The target is the putative HTH-type transcriptional regulator YddM from Enterobacterales.

Target sequence: MRQFKISHPGEIIARDLEDLGVSGRRFALNIGVTPATVSRFLAGKTALTPTLAIRIAAALGSTPEFWLRLQSA

Starting antibody Fv, with the heavy and light chains each numbered sequentially: VH: QVQLVQSGAEVKKPGASVKVSCKASGYTFTSYYMHWVRQAPGQGLEWMGYINPYDGNTKYHQNFKDRVTMTRDTSISTAYMELSRLRSDDTAVYYCARDYRKMKPSYIFAYWGQGTTVTVSS VL: DIVMSQSPSSLSASVGDRVTITCKSSQSIYRVYLEKEMLAWYQQKPGKSPKLLIFWASKRASGVPDRFSGSGSGTDFTLTISSLQPEDFATYYCQQSLSGATFGQGTKLEIK

Predicted starting complex, target first:
Amino acid sequence: MRQFKISHPGEIIARDLEDLGVSGRRFALNIGVTPATVSRFLAGKTALTPTLAIRIAAALGSTPEFWLRLQSA
Amino acid sequence: QVQLVQSGAEVKKPGASVKVSCKASGYTFTSYYMHWVRQAPGQGLEWMGYINPYDGNTKYHQNFKDRVTMTRDTSISTAYMELSRLRSDDTAVYYCARDYRKMKPSYIFAYWGQGTTVTVSS
Amino acid sequence: DIVMSQSPSSLSASVGDRVTITCKSSQSIYRVYLEKEMLAWYQQKPGKSPKLLIFWASKRASGVPDRFSGSGSGTDFTLTISSLQPEDFATYYCQQSLSGATFGQGTKLEIK
Repeated sequence: MRQFKISHPGEIIARDLEDLGVSGRRFALNIGVTPATVSRFLAGKTALTPTLAIRIAAALGSTPEFWLRLQSA
Repeated sequence: QVQLVQSGAEVKKPGASVKVSCKASGYTFTSYYMHWVRQAPGQGLEWMGYINPYDGNTKYHQNFKDRVTMTRDTSISTAYMELSRLRSDDTAVYYCARDYRKMKPSYIFAYWGQGTTVTVSS
Repeated sequence: DIVMSQSPSSLSASVGDRVTITCKSSQSIYRVYLEKEMLAWYQQKPGKSPKLLIFWASKRASGVPDRFSGSGSGTDFTLTISSLQPEDFATYYCQQSLSGATFGQGTKLEIK
């Protein structure tokens, strides 16, 4: 059953930014992290850190714990 | 494709509780926040709160936090809203509404149930 | 809560007319992180649930005819129906989506 398939948090957020028309670089500036950090995360190349999870939750919603739990699944 | 089907109309006495169901189909139920919005007769729309069906996390508007409980059963793709200690001014149509954005609350209500009329009369 | 005020409360118009409904928020509803004006418009016909028309101030929801358009920024927003059709008489609500959800009081559009 694919009902509970969860993409890497970076994939979900990358699709979200595409729908919004906001580049990864602009998003990085908006949340106060380097573009390289966001680029690697959105590509699924780096794990979500607790610090980045806090910034993502502040910007996009949900909780830092939710984003971290989604990654470990 | 996306469809939200709510339980039928209810008539209640003051002081009672009501539990409204909202069965979702046509999408992955746990991927989108579910909101509840009500509309008193001849009035506008009032957001009550949401549930994240993935983990059951909820947020309630301050006006309802002491009386509302939102739950879900992922095995049957169904969300629930229960309102307790009903008053006559709780008479309204209650809607479930699915959030537009995946895995985060955007408060953009892309799909709506047909509504459930709850009448509270003394 | 962010207060949303609509104008007018009601209006009558004829088929083919251009109609404009305004919505004002008590504070800016621009979300810097998303670079969007967090405003939505809904249509509600009698006895029916609301239908999403516009979100992010100007983006038309799927299946919404292009005679519906939205504009505005900061605190001042408009919904325009460029050529009113018989099926368009309804009540229209604006809604901020920045912090929770708050709806305007509605604008009842009646056909004359």

All structures and binding outcomes here are computed predictions, not measurements.

The first design carries light V32P, and predicted recognition of the target is about the same. The valine only grazes target N30, while the proline variant makes a backbone hydrogen bond to it. That bond brings no clear benefit, so the starting design remains the current lead.

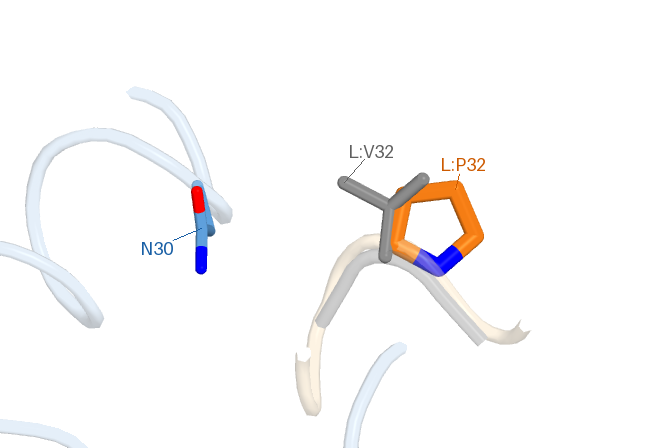
Light V32P beside target N30, with the old side chain in gray, the new one in orange and the target in blue. Here and below, any dashes link polar atoms that lie close in one sampled model; the text goes by what most predictions agree on, which may be fewer bonds.

The light Y33H variant, set against the current lead, is predicted to be an equivalent binder. Histidine keeps the backbone hydrogen bond to target N30 and the contact with A59, trading packing against N30 and A58 for I31. Either ring seems to suit this patch, and the tyrosine stays.

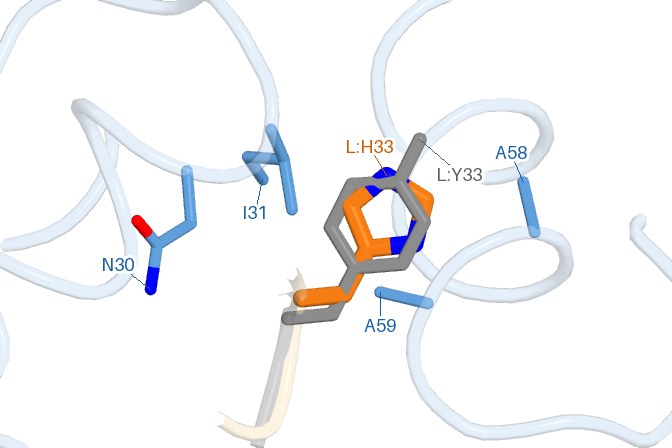
Light Y33H with target N30, I31, A58 and A59.

With heavy R101V, the antibody is expected to bind less strongly. The arginine, in CDR-H3, forms a salt bridge with target D16, and with valine the complex cannot be modelled reliably. A short, nonpolar side chain probably lacks the reach and polar groups this spot needs, so the mutation is dropped.

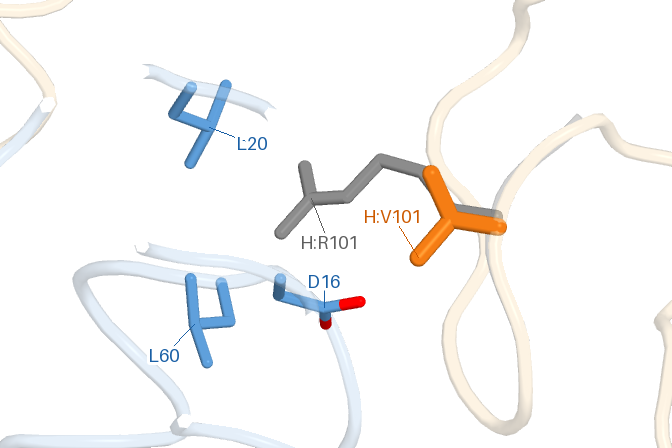
Heavy R101V with target D16, L20 and L60.

Introducing light W56Y leaves predicted affinity about where it is. Tryptophan lies against target D19 and L20, whereas the smaller tyrosine covers only L20. The packing against D19 appears dispensable, but nothing is gained and the current lead stands.

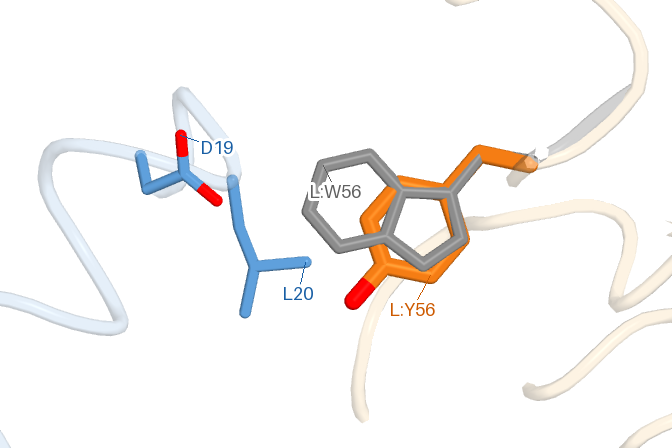
Light W56Y next to target D19 and L20.

Light K59R seems to help binding in the prediction. The lysine in CDR-L2 hardly reaches target D19, but arginine forms both a salt bridge with its side chain and a hydrogen bond to its backbone. Arginine's broad, charged tip carries several hydrogen bond donors, which likely lets it do both jobs at once. This design becomes the current lead.

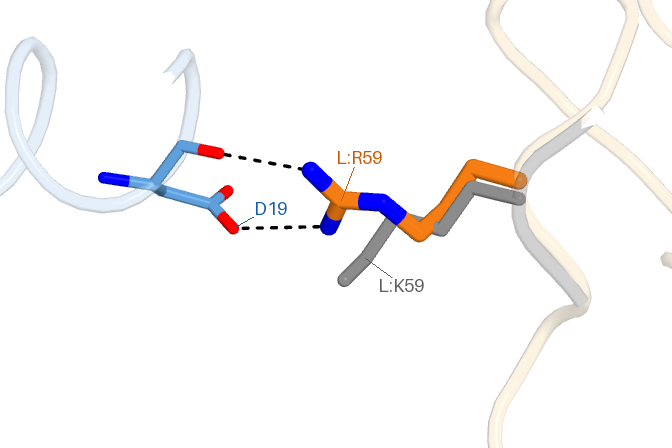
Light K59R beside target D19.

Light K36F probably makes a far worse binder, according to the model. The lysine rests against target L20 and donates a hydrogen bond to its backbone. The phenylalanine variant has no dependable placement on the target, perhaps because the rigid ring adds bulk and cannot supply that bond. Lysine stays.

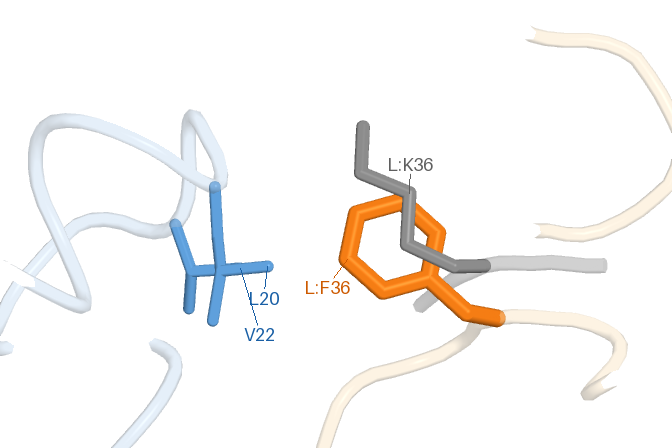
Light K36F with target L20 and V22.

Should light E35D be made, recognition is predicted to deteriorate sharply. The glutamate touches target V22, forms a salt bridge with R26 and hydrogen bonds to N30. Aspartate has the same charge, yet the model cannot settle on a bound arrangement. Being one carbon shorter, it plausibly fails to span those partners, and it is not kept.

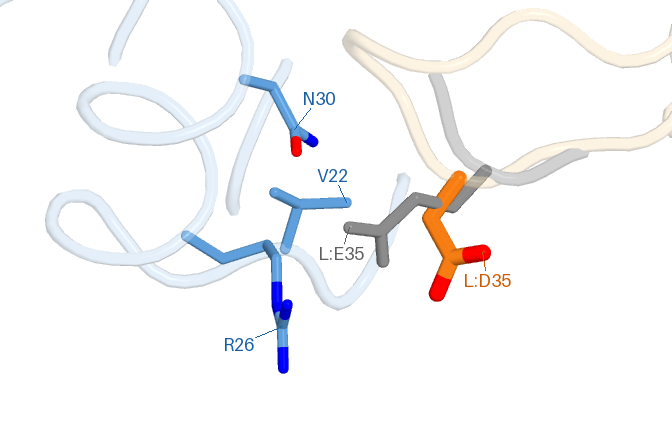
Light E35D with target V22, R26 and N30.

Compared with the current lead, heavy P105N is a weaker binder in the model. Proline sits against target G61, in a loop, while asparagine instead hydrogen bonds to the backbone of neighboring S62. The new bond may not repay the lost packing, so proline remains.

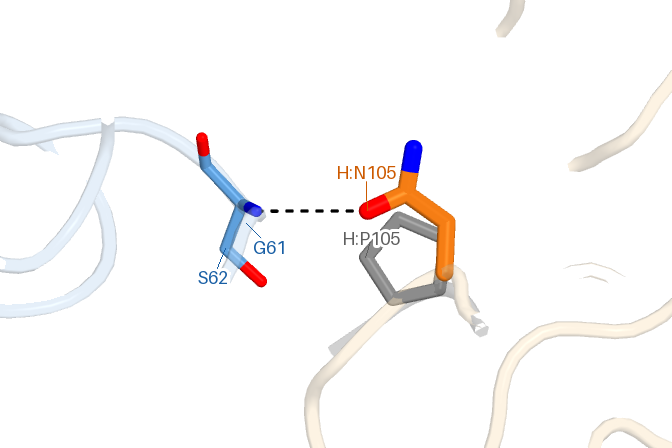
Heavy P105N alongside target G61 and S62.

If the antibody carries light R31N, it is expected to bind much more strongly. The arginine hydrogen bonds to the backbone of target A58 and A59, whereas asparagine makes no lasting contact with the target. Elsewhere, light V32 gains a backbone hydrogen bond to target N30, and heavy R101 settles against target D16.

These contacts do not readily explain so large a gain, especially as light V32P adds a similar bond to no effect. One possibility is that removing the long, charged side chain lets CDR-L1 sit more comfortably. Light R31N joins K59R in the current lead.

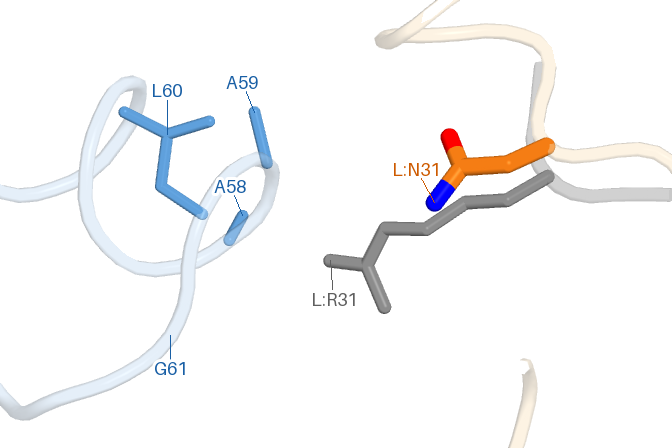
Light R31N with target A58, A59, L60 and G61.

Introducing heavy K104S raises predicted affinity. The lysine packs against target D16, L60 and W67 and forms a salt bridge with D16, while serine keeps only the L60 and W67 contacts. Heavy R101 also gives up its salt bridge to target D16 and gains a hydrogen bond to the backbone of L60. Heavy P105 picks up packing against target S62, as does light Y33 against target A58, and heavy M103 loses its backbone hydrogen bond to target S62.

A small, neutral residue may be easier to bury beside leucine and tryptophan than a charged one, enough to outweigh the lost salt bridges. The mutation is carried into the current lead.

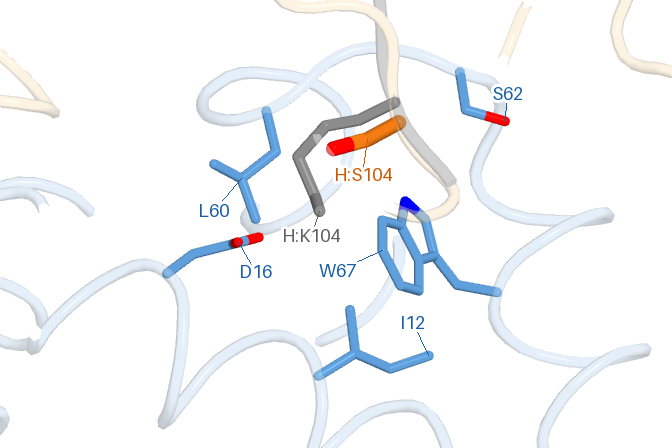
Heavy K104S among target I12, D16, L60, S62 and W67.

Light Y33I seems not to matter for modelled binding. Isoleucine retains the backbone hydrogen bond to target N30 and the packing against N30 and A59, exchanging I31 and A58 for F27. An aromatic ring is apparently optional on this largely nonpolar patch. The current lead is unchanged.

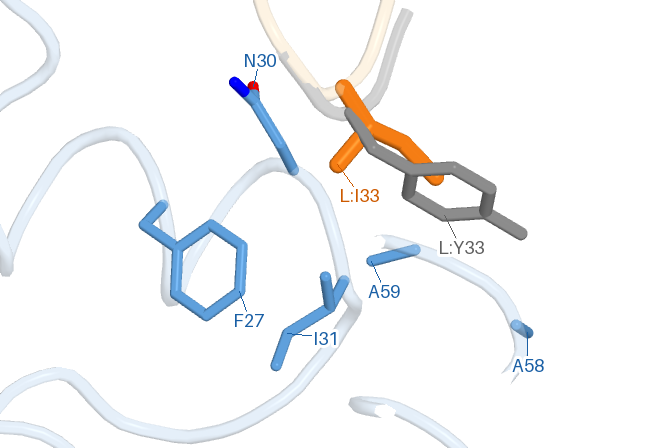
Light Y33I with target F27, N30, I31, A58 and A59.

The design with light R59W is predicted to be a far worse binder. It removes the arginine that holds both the side chain and backbone of target D19, and no trustworthy complex emerges. Tryptophan is bulky and cannot form a salt bridge, which likely accounts for the loss. Arginine is retained.

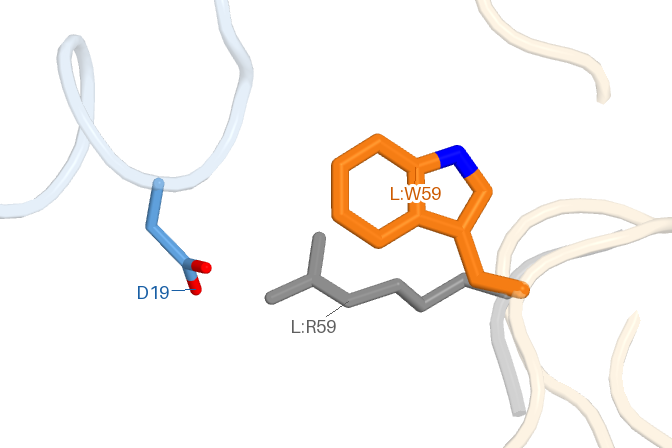
Light R59W near target D19, with the variant laid onto the earlier design's pose.

Should heavy R101H be made, predicted recognition deteriorates. Histidine still leans on target D16 but loses arginine's hydrogen bond to the L60 backbone, although heavy M103 regains its backbone bond to target S62. Together with the valine result, this suggests the position needs a long side chain with a polar tip, and arginine stays.

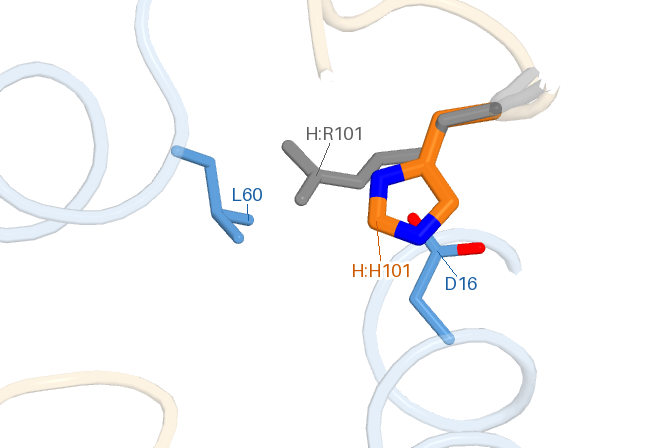
Heavy R101H with target D16 and L60.

Set against the current lead, light Y33F is computed to bind about equally well. Phenylalanine reproduces the backbone hydrogen bond to target N30 and the packing against N30, I31, A58 and A59. The tyrosine hydroxyl therefore seems to contribute little, though removing it offers no advantage and the mutation is left out.

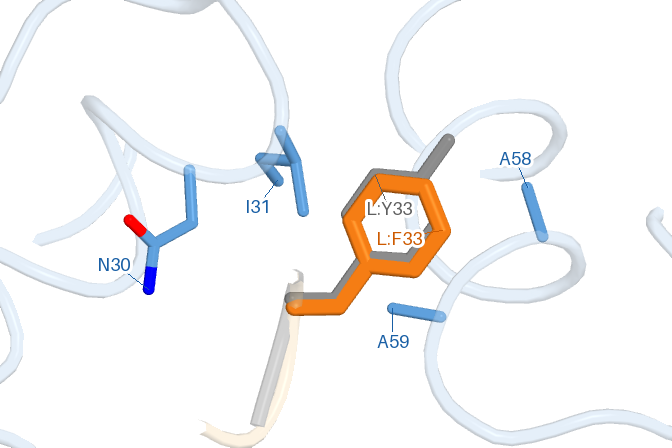
Light Y33F beside target N30, I31, A58 and A59.

With light E35Y, the antibody is expected to bind far less strongly. Tyrosine still touches target V22, R26 and N30 and hydrogen bonds to the latter two, but the salt bridge with R26 is gone. Light Y33 also loses its backbone bond to target N30, and heavy S104 and P105 lose their packing against target W67 and S62 respectively, while heavy M103 gains contacts with both.

Read alongside the aspartate result, this suggests the site needs both negative charge and sufficient reach. Glutamate offers both and is kept.

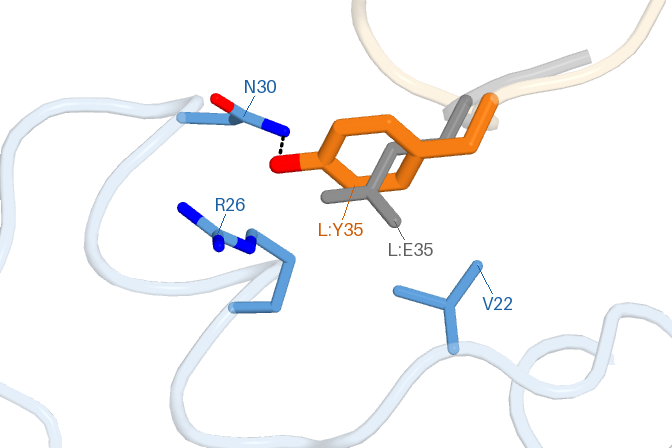
Light E35Y with target V22, R26 and N30.

Introducing heavy D55G keeps computed affinity roughly level. The aspartate in CDR-H2 forms a salt bridge with target R69, which glycine only brushes. That charge pair seems to add little, perhaps because water satisfies the two charges about as well. The current lead stands.

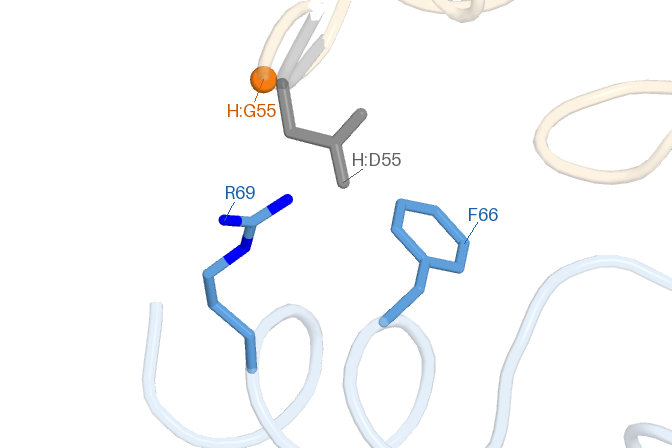
Heavy D55G near target F66 and R69.

Heavy P105Q appears to make little difference to predicted binding. Proline lies against target G61 and S62, while glutamine keeps the G61 contact and hydrogen bonds to the S62 backbone. Nearby, heavy M103 regains its backbone bond to target S62, and heavy S104 swaps packing against target L60 for a bond to its backbone and contact with G61.

Holding on to target G61 may be why glutamine is tolerated where asparagine is not, although the two are tried in different leads. Proline stays.

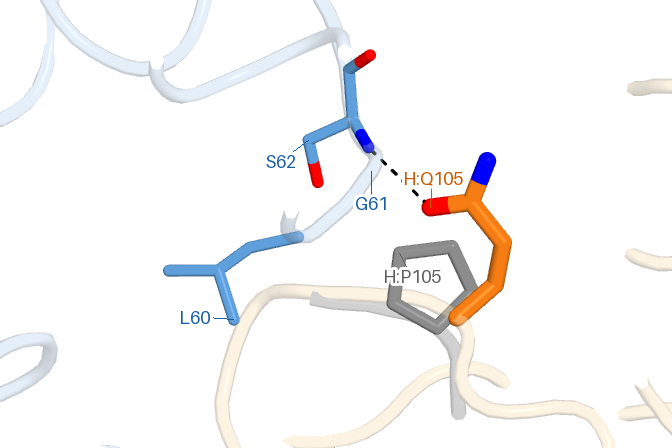
Heavy P105Q with target L60, G61 and S62.

Light K36T is probably a much worse binder, going by the prediction. Threonine still touches target L20 but loses the hydrogen bond to its backbone, and light E35 slips away from target V22. As with phenylalanine, nonpolar surface seems no substitute for a donor long enough to reach that backbone. The mutation is not kept.

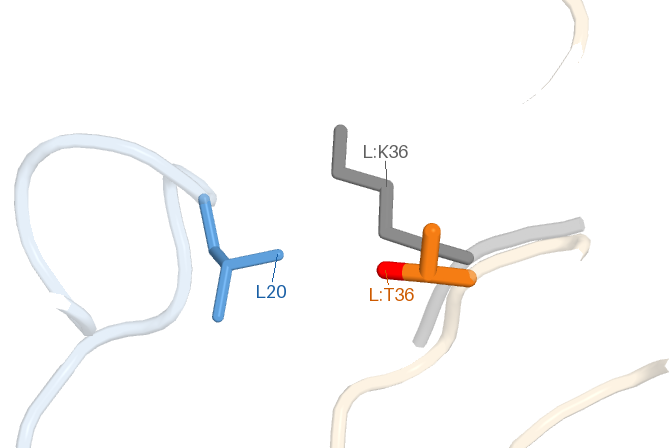
Light K36T beside target L20.

The best design overall combines light K59R, light R31N and heavy K104S, and is predicted to bind far better than the start.

Final sequence: VH: QVQLVQSGAEVKKPGASVKVSCKASGYTFTSYYMHWVRQAPGQGLEWMGYINPYDGNTKYHQNFKDRVTMTRDTSISTAYMELSRLRSDDTAVYYCARDYRKMSPSYIFAYWGQGTTVTVSS VL: DIVMSQSPSSLSASVGDRVTITCKSSQSIYNVYLEKEMLAWYQQKPGKSPKLLIFWASRRASGVPDRFSGSGSGTDFTLTISSLQPEDFATYYCQQSLSGATFGQGTKLEIK

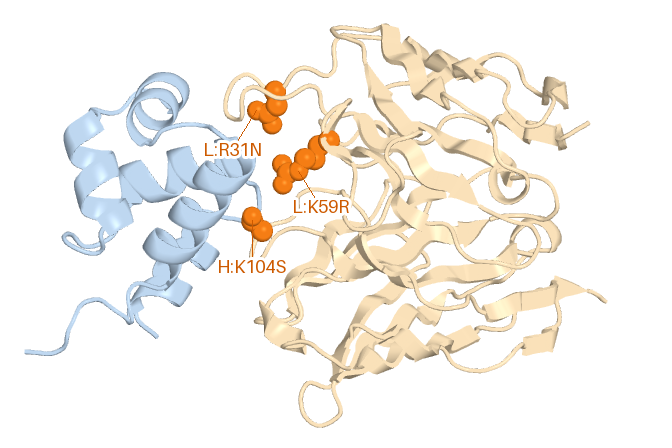
The whole final complex, with the target in pale blue, the binder in pale orange and the side chains that differ from the start as orange spheres.

Against YddM, the predictions favor long side chains making well-placed polar contacts. On the light chain, that means glutamate at 35 for target R26 and N30, lysine at 36 for the backbone of target L20, and arginine at 59 for target D19. On the heavy chain, it means arginine at 101, lying against target D16 and reaching the L60 backbone. At light 31 and heavy 104, they instead favor smaller, neutral residues, asparagine and serine respectively, over long positive ones.

Other positions are more forgiving in the model. Light 33 accepts tyrosine, phenylalanine, histidine or isoleucine against the patch around target N30 and A59. Light 56 takes tryptophan or tyrosine against target L20, heavy 105 takes proline or glutamine against target G61, and heavy 55 can do without its salt bridge.

The predictions argue against shorter or aromatic replacements at light 35, light 36 and heavy 101, against tryptophan at light 59, and against asparagine at heavy 105. Matching the target's charge is not enough on its own: the favored side chains also have the length and shape to meet their partners.